Scientist: The target is a DUF4034 domain-containing protein from Pseudomonadota.

Target sequence: MSYSTVIKVWPGEKSEEDEELRNGWGSGPVIWNDMAMKYLGLPAHQYMMKIDSLWPLANRLDIPYHHRAVLAMTYDRMYVKREHYALAADCIRKYLTDFPADDRYVNHWPRIAEIFESSPECPAIGLWLTSVCENPFLGEWDEETEDYKQPDWSRYWSLFDDLDASESGAA

Starting minibinder: GAEEAYRQVREIIEKYSNGPTEEDIQKVHDEIIAIIENNPDLTPDEADDLYEMLAQYLKEHMKGYGDKR

Colleague: All structures and binding outcomes here are computational estimates, and none has been measured.

Scientist: What do the binder swaps Asp30His, Asp45Gln, Tyr51Leu and Leu58Ile do to binding strength?

Colleague: Predicted strength drops sharply, so the starting design remains our reference. Gln45 loses the salt bridge to target Arg22, and Ile58 leaves target Met48 for Trp25 as the pose shifts. Leu51 still meets that tryptophan, while His30 only grazes the target. The lost charge pair may matter, but no swap is isolated.

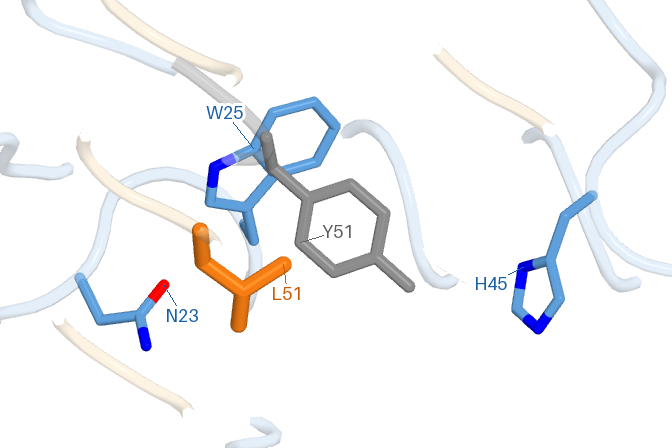
Tyr51Leu near target Asn23, Trp25 and His45, with the old side chain gray, the new one orange and target residues blue. The close-ups each come from a single predicted structure, whose polar contacts are dashed; the description keeps to bonds found in a majority of the models.

Scientist: Would a variant with Asp48Gly, Glu52Arg, Leu58His and Asp67Leu be a stronger or weaker candidate?

Colleague: Much weaker, the prediction suggests, with no reliable placement on the target. Binder Asp48 normally hydrogen-bonds to target Ser2, Glu52 bonds to target Ser131, and Leu58 rests on target Met48. Glycine has no side chain to replace aspartate's, and histidine may suit a methionine less well than leucine does.

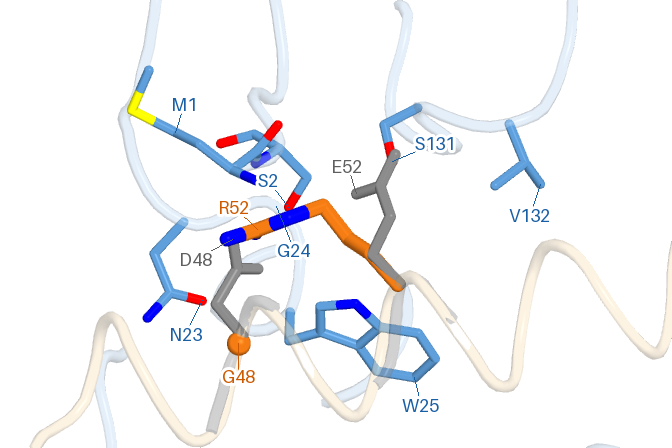
Glu52Arg and Asp48Gly overlaid on the reference pose, near target Ser2, Trp25 and Ser131.

Scientist: How would His29Arg, Glu52Lys, Gly66Ala and Asp67Glu change the interaction?

Colleague: They are expected to weaken it greatly. In the reference, binder His29 nestles against target Gln46, Met48 and Met49, where a long, charged arginine may fit poorly. Lys52 also reverses a charge at the interface. With no trustworthy pose, these remain guesses.

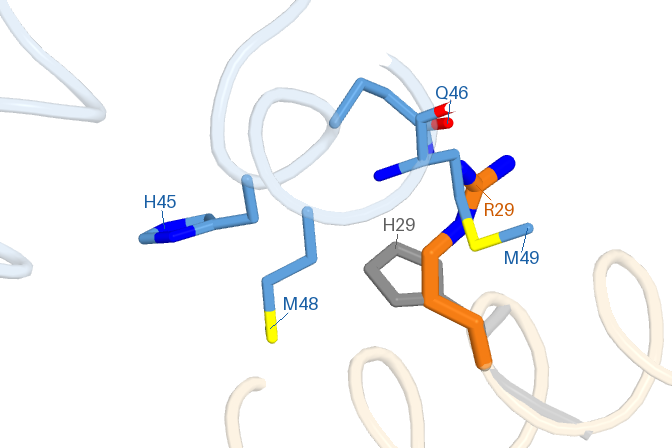
His29Arg overlaid on the reference pose, beside target His45, Gln46, Met48 and Met49.

Scientist: Do Ile25Leu, Ile33Trp, Asp45Leu and Asp48Leu make the binder stickier?

Colleague: No, far less sticky in the prediction, and its placement is uncertain. Leucines cannot reproduce the aspartates' salt bridge to target Arg22 or hydrogen bonds to Ser2. Tryptophan may also be too bulky where binder Ile33 meets target His45.

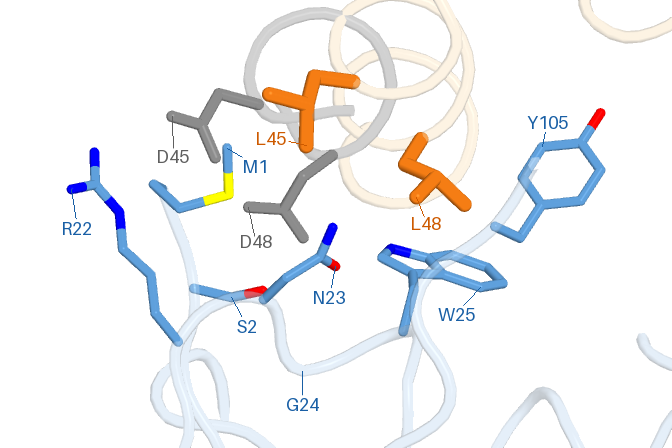
Asp48Leu and Asp45Leu near target Ser2, Arg22, Asn23 and Trp25.

Scientist: Is Gln56Ile an upgrade or a downgrade for binding?

Colleague: A predicted upgrade, and it becomes the reference. On the binder's third helix, glutamine only brushes target Val132, whereas isoleucine settles against it. Pairing two nonpolar side chains plausibly shields more greasy surface from water. Contacts also rearrange around target Trp25, which gains binder Ile36 and Ala47 as neighbors and loses Ala55.

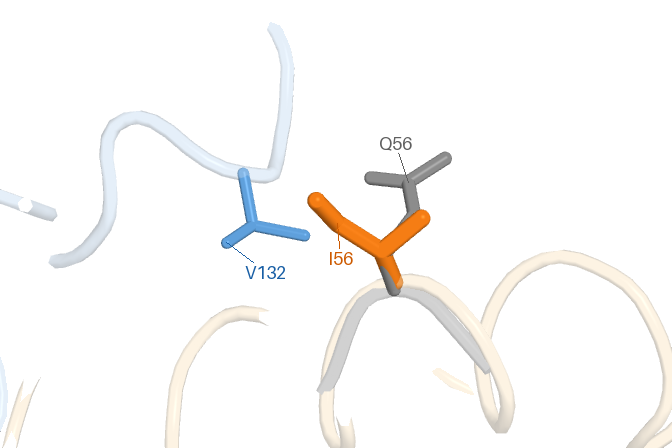
Gln56Ile beside target Val132.

Scientist: What is the impact of Lys68Thr on binding strength?

Colleague: Computed strength is about the same, so Lys68 stays. This position in the binder's tail gives up a salt bridge to target Asp76, but threonine hydrogen-bonds to that residue's backbone and lies against target Trp55 and Tyr75. The exchange may roughly balance.

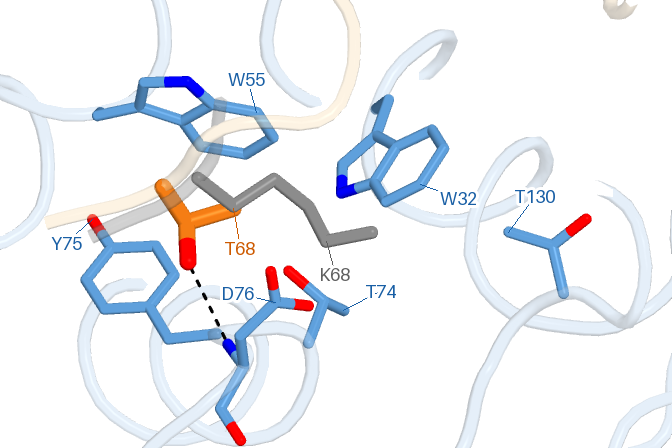
Lys68Thr among target Trp32, Trp55, Tyr75 and Asp76.

Scientist: Would His29Phe make a stronger or weaker candidate?

Colleague: Weaker, going by the model. On the second helix, phenylalanine keeps histidine's contacts with target Gln46, Met48 and Met49 and adds His45, while binder Ala47 loses target Trp25. The contacts don't clearly explain the decline.

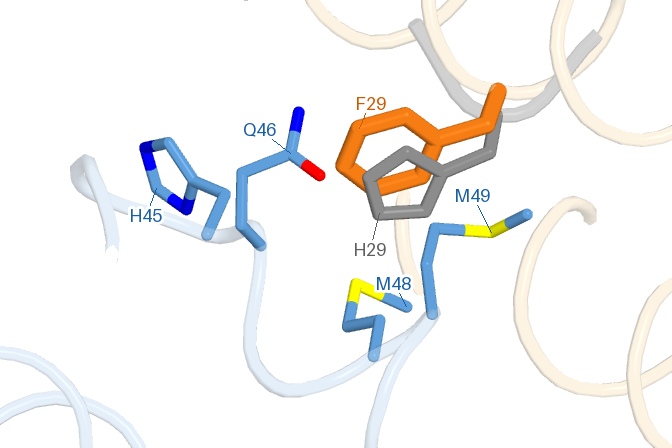
His29Phe beside target His45, Gln46, Met48 and Met49.

Scientist: How would Lys59Arg change the interaction?

Colleague: It likely wouldn't, according to the prediction, and lysine is retained. Both residues lean on target Val132 and hydrogen-bond to its backbone, so either long, positive side chain seems able to do this job.

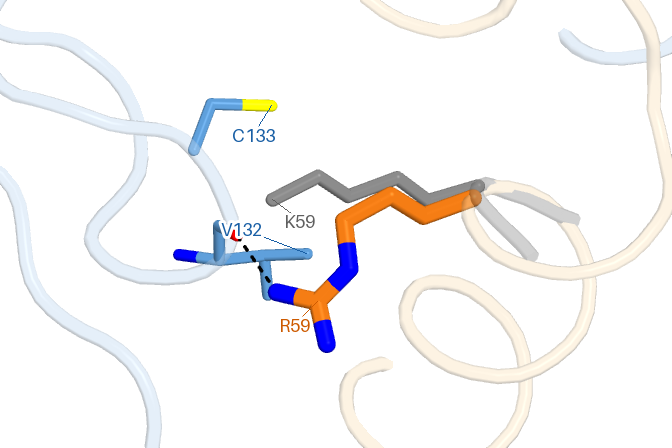
Lys59Arg near target Val132 and Cys133.

Scientist: Is the binder stickier with Pro44Trp, Asp49Phe, Glu52Thr and Leu58Ile?

Colleague: No, it is modelled as much less sticky. Trp44 adds contacts with target Arg104 and Tyr105, and Thr52 bonds to target Trp25. However, positions 49 and 52 both lose hydrogen bonds to the backbone of target Met1, and Ile58 scarcely reaches target Met48. Those losses may outweigh the gains.

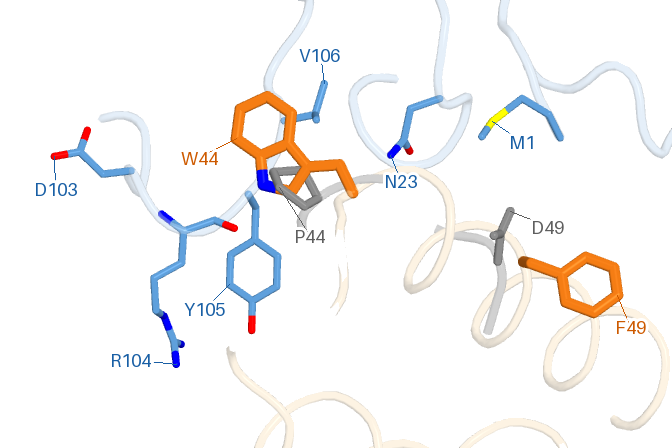
Pro44Trp and Asp49Phe near target Met1, Asn23, Arg104 and Tyr105.

Scientist: Are Asp45Tyr, Tyr51Gln, Lys59His and Arg69Met together an upgrade or a downgrade?

Colleague: A large downgrade in predicted binding. Tyr45 and Met69 forfeit salt bridges to target Arg22 and Asp162, respectively, and His59 lets go of target Val132. Gln51 keeps target Trp25 but loses Pro29 and Met48. The damage could come from several places.

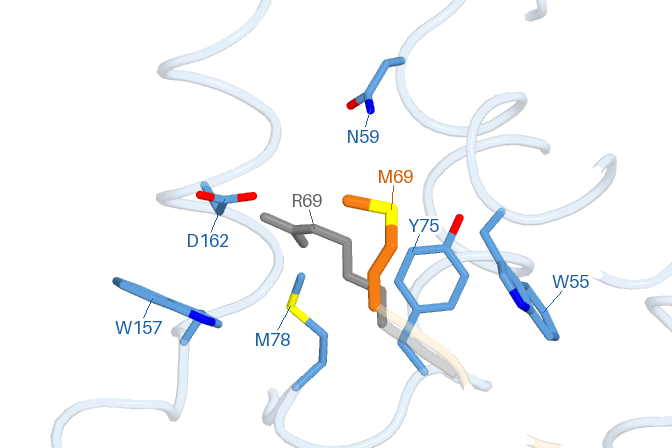
Arg69Met among target Trp55, Tyr75, Met78 and Asp162.

Scientist: How does binding strength respond to Gln8Glu, Ile25Leu, Ile56Gln and Met62Arg?

Colleague: It is predicted to decrease. Binder positions 8 and 25 have little or no contact either way, and Arg62 adds hydrogen bonds to the backbone of target Met48 and Met49. Gln56 still touches target Val132, but undoing the helpful isoleucine swap is a plausible cost.

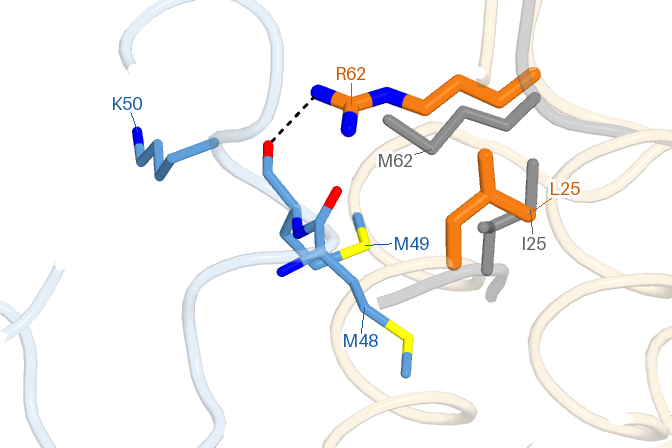
Met62Arg and Ile25Leu near target Met48, Met49 and Lys50.

Scientist: Would the Tyr65Glu variant be a stronger or weaker candidate?

Colleague: Neither; it seems equivalent in the model, so the reference stands. Tyrosine in the binder's tail rests on target Met48, while glutamate merely skims target Asp52. That ring contact appears dispensable here.

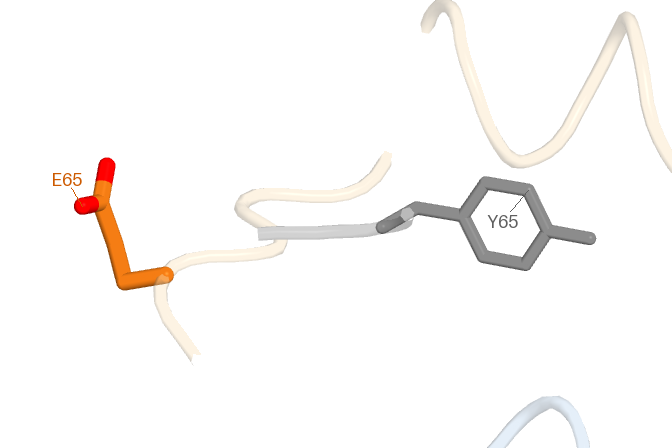
Tyr65Glu with the old binder overlaid on the new pose and no target residue near enough to draw.

Scientist: How would Gln8Glu, Glu31Lys, Tyr51Phe and Ile56Gln alter the interaction?

Colleague: They would weaken it, by the calculation. Binder positions 8 and 31 make no lasting contact. Phe51 stays on target Trp25 while trading Pro29 and Met48 for His45 and Tyr105. Returning polar glutamine to the spot beside target Val132 is again a suspect, though the other swaps may contribute.

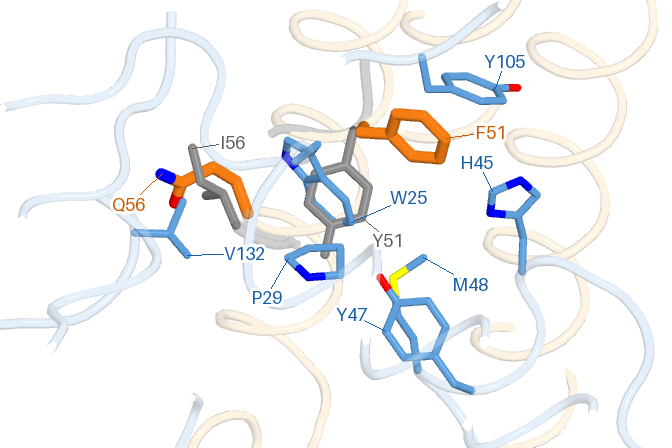
Tyr51Phe and Ile56Gln near target Trp25, His45, Tyr105 and Val132.

Scientist: Does His29Gln make the binder stickier?

Colleague: No, it is expected to be less sticky. Glutamine hydrogen-bonds to the backbone of target His45 and keeps Met48, but no longer lies against Gln46 or Met49. Binder Ile36 and Ala47 also leave target Trp25. New contacts elsewhere on the second helix apparently don't compensate.

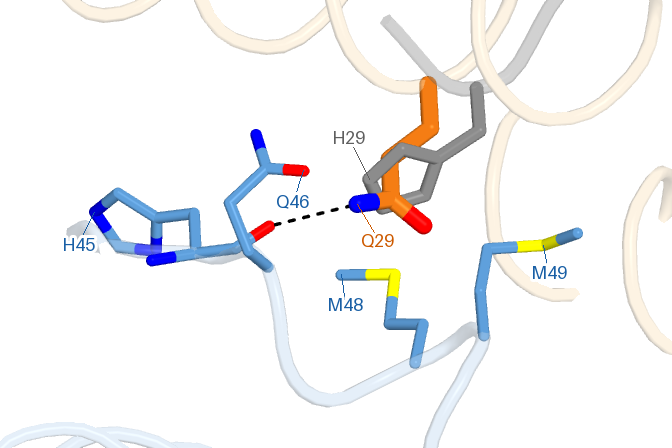
His29Gln beside target His45, Gln46, Met48 and Met49.

Scientist: Is the variant with Asp30Glu, Glu52Pro, Leu54Ile and Arg69Asn an upgrade or a downgrade?

Colleague: A steep computed downgrade, with no dependable binding pose. Proline lacks the backbone hydrogen a helix needs, so it may distort the third helix where Glu52 meets target Met1 and Ser2. Asn69 also cannot keep arginine's salt bridge to target Asp162.

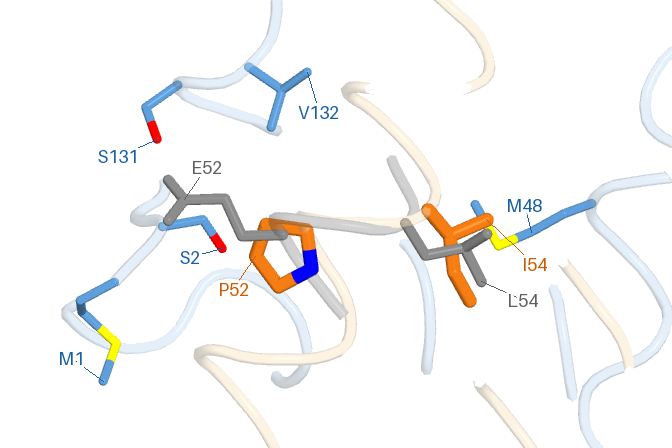
Glu52Pro and Leu54Ile overlaid on the reference pose, near target Met1, Ser2 and Met48.

Scientist: What effect do His29Phe, Tyr51Phe, Ile56Leu and Gly66Leu have on binding strength?

Colleague: Predicted strength increases, and all four enter the reference. Where glycine hardly made contact, Leu66 reaches target Trp32, Ile51 and Cys133. Leu56 holds on to target Val132, and both phenylalanines touch target His45 and Met48. Filling that nonpolar patch with Leu66 is an appealing explanation, especially as His29Phe alone fares worse, but no variant separates it from the rest.

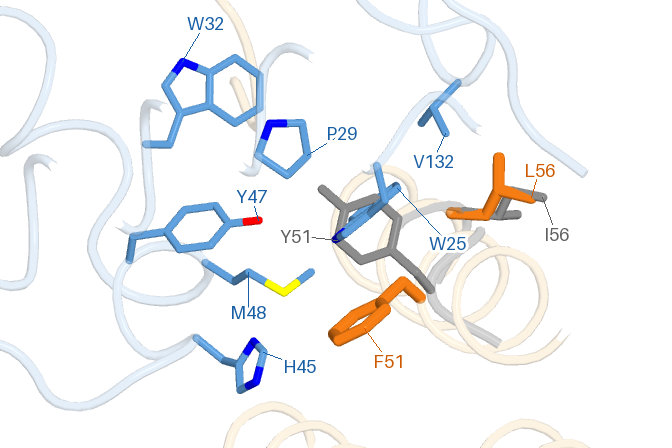
Tyr51Phe and Ile56Leu near target Trp25, His45, Met48 and Val132.

Scientist: Would Ile25Lys, Phe29Ile, Glu31Gln and Glu60Lys give a stronger or weaker candidate?

Colleague: Stronger, the model suggests, and this becomes the reference. Lys25 now lies against target Met49. The smaller Ile29 keeps target Met48 and Met49 but leaves His45 and Gln46, and that glutamine gains hydrogen bonds from binder Gln26 and Asp30. Gln31 and Lys60 have no persistent contacts, though they make the binder less negative. Either fit or charge could contribute.

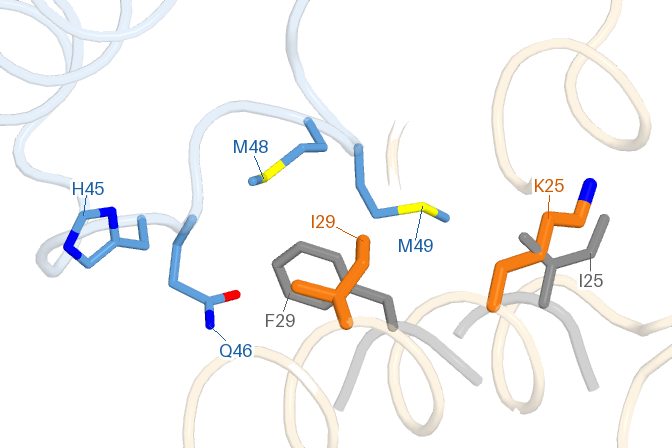
Phe29Ile and Ile25Lys beside target His45, Gln46, Met48 and Met49.

Scientist: How would Glu22Leu, Ile33Leu, Asp48Val and Arg69Ile change the interaction?

Colleague: They are predicted to weaken it severely, leaving no convincing pose. Valine cannot supply the side-chain hydrogen bonds of binder Asp48, which engages target Ser2, Gly24 and Trp25. Isoleucine also lacks the reach of Arg69 across target Trp55, Tyr75 and Trp157. Either loss could matter.

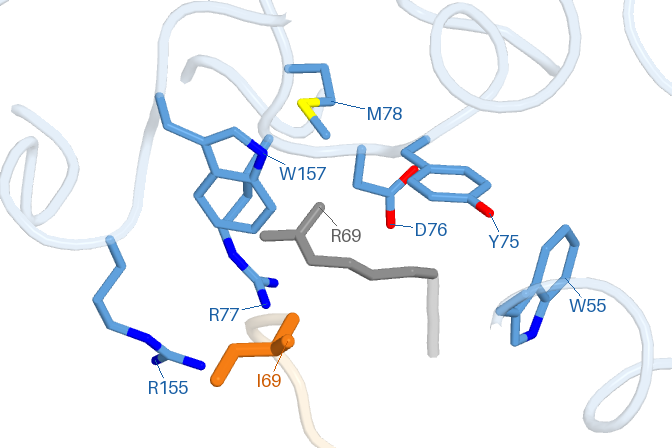
Arg69Ile overlaid on the reference pose, among target Trp55, Tyr75, Arg77 and Trp157.

Scientist: Do Asp45Leu, Ala47Ile, Phe51Leu and Glu52Arg make it stickier?

Colleague: No, less sticky as modelled. Ile47 gains contact with target Tyr105, and Leu51 keeps the ring's partners. But Leu45 loses the salt bridge to target Arg22 and the hydrogen bond to Asn23, while Arg52 no longer bonds to the backbone of target Met1. The missing polar links are a likely cost.

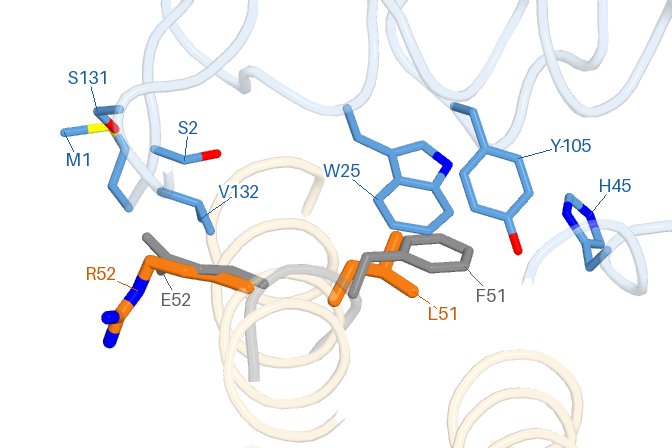
Glu52Arg and Phe51Leu near target Met1, Ser2, Trp25 and Tyr105.

Scientist: Which design comes out best overall?

Colleague: The reference carrying Ile25Lys, His29Ile, Glu31Gln, Tyr51Phe, Gln56Leu, Glu60Lys and Gly66Leu, which is predicted to bind far better than the start.

Its sequence is: GAEEAYRQVREIIEKYSNGPTEEDKQKVIDQIIAIIENNPDLTPDEADDLFEMLALYLKKHMKGYLDKR

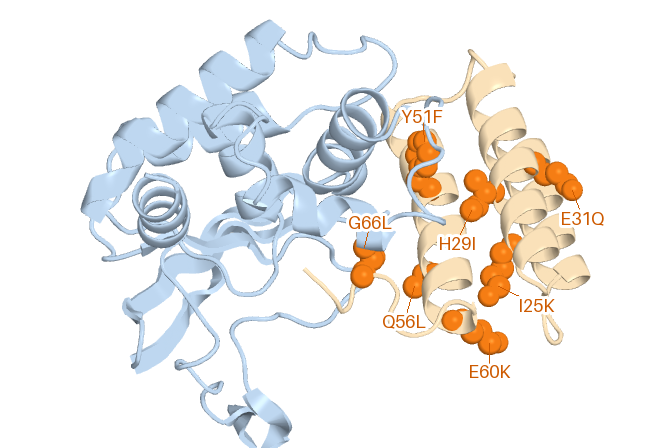
The final complex, with the target pale blue, the binder pale orange and side chains that differ from the start as orange spheres.

Scientist: What does this target want from a binder?

Colleague: The predictions favor an acidic stretch on the third helix, with binder Asp45 pairing with target Arg22, and binder Asp48, Asp49 and Glu52 hydrogen-bonding around the target's first two residues and Asn23 to Trp25. Every variant altering that stretch fares worse, although each carries other swaps too.

They also favor nonpolar side chains on the target's greasy patches. The clearest evidence is isoleucine at binder position 56 against target Val132, where the best design has leucine. Support comes only from combinations for Leu66 by target Trp32, Phe51 on target Trp25, and binder Ile29 and Leu58 on target Met48. Binder positions 59, 65 and 68 each tolerate the single swap tried there.

The predictions argue against stripping or reversing those acidic charges, putting proline in the middle of the third helix, or placing glutamine at 29 or 56. Nor do they reward extra contact for its own sake, as His29Phe alone shows.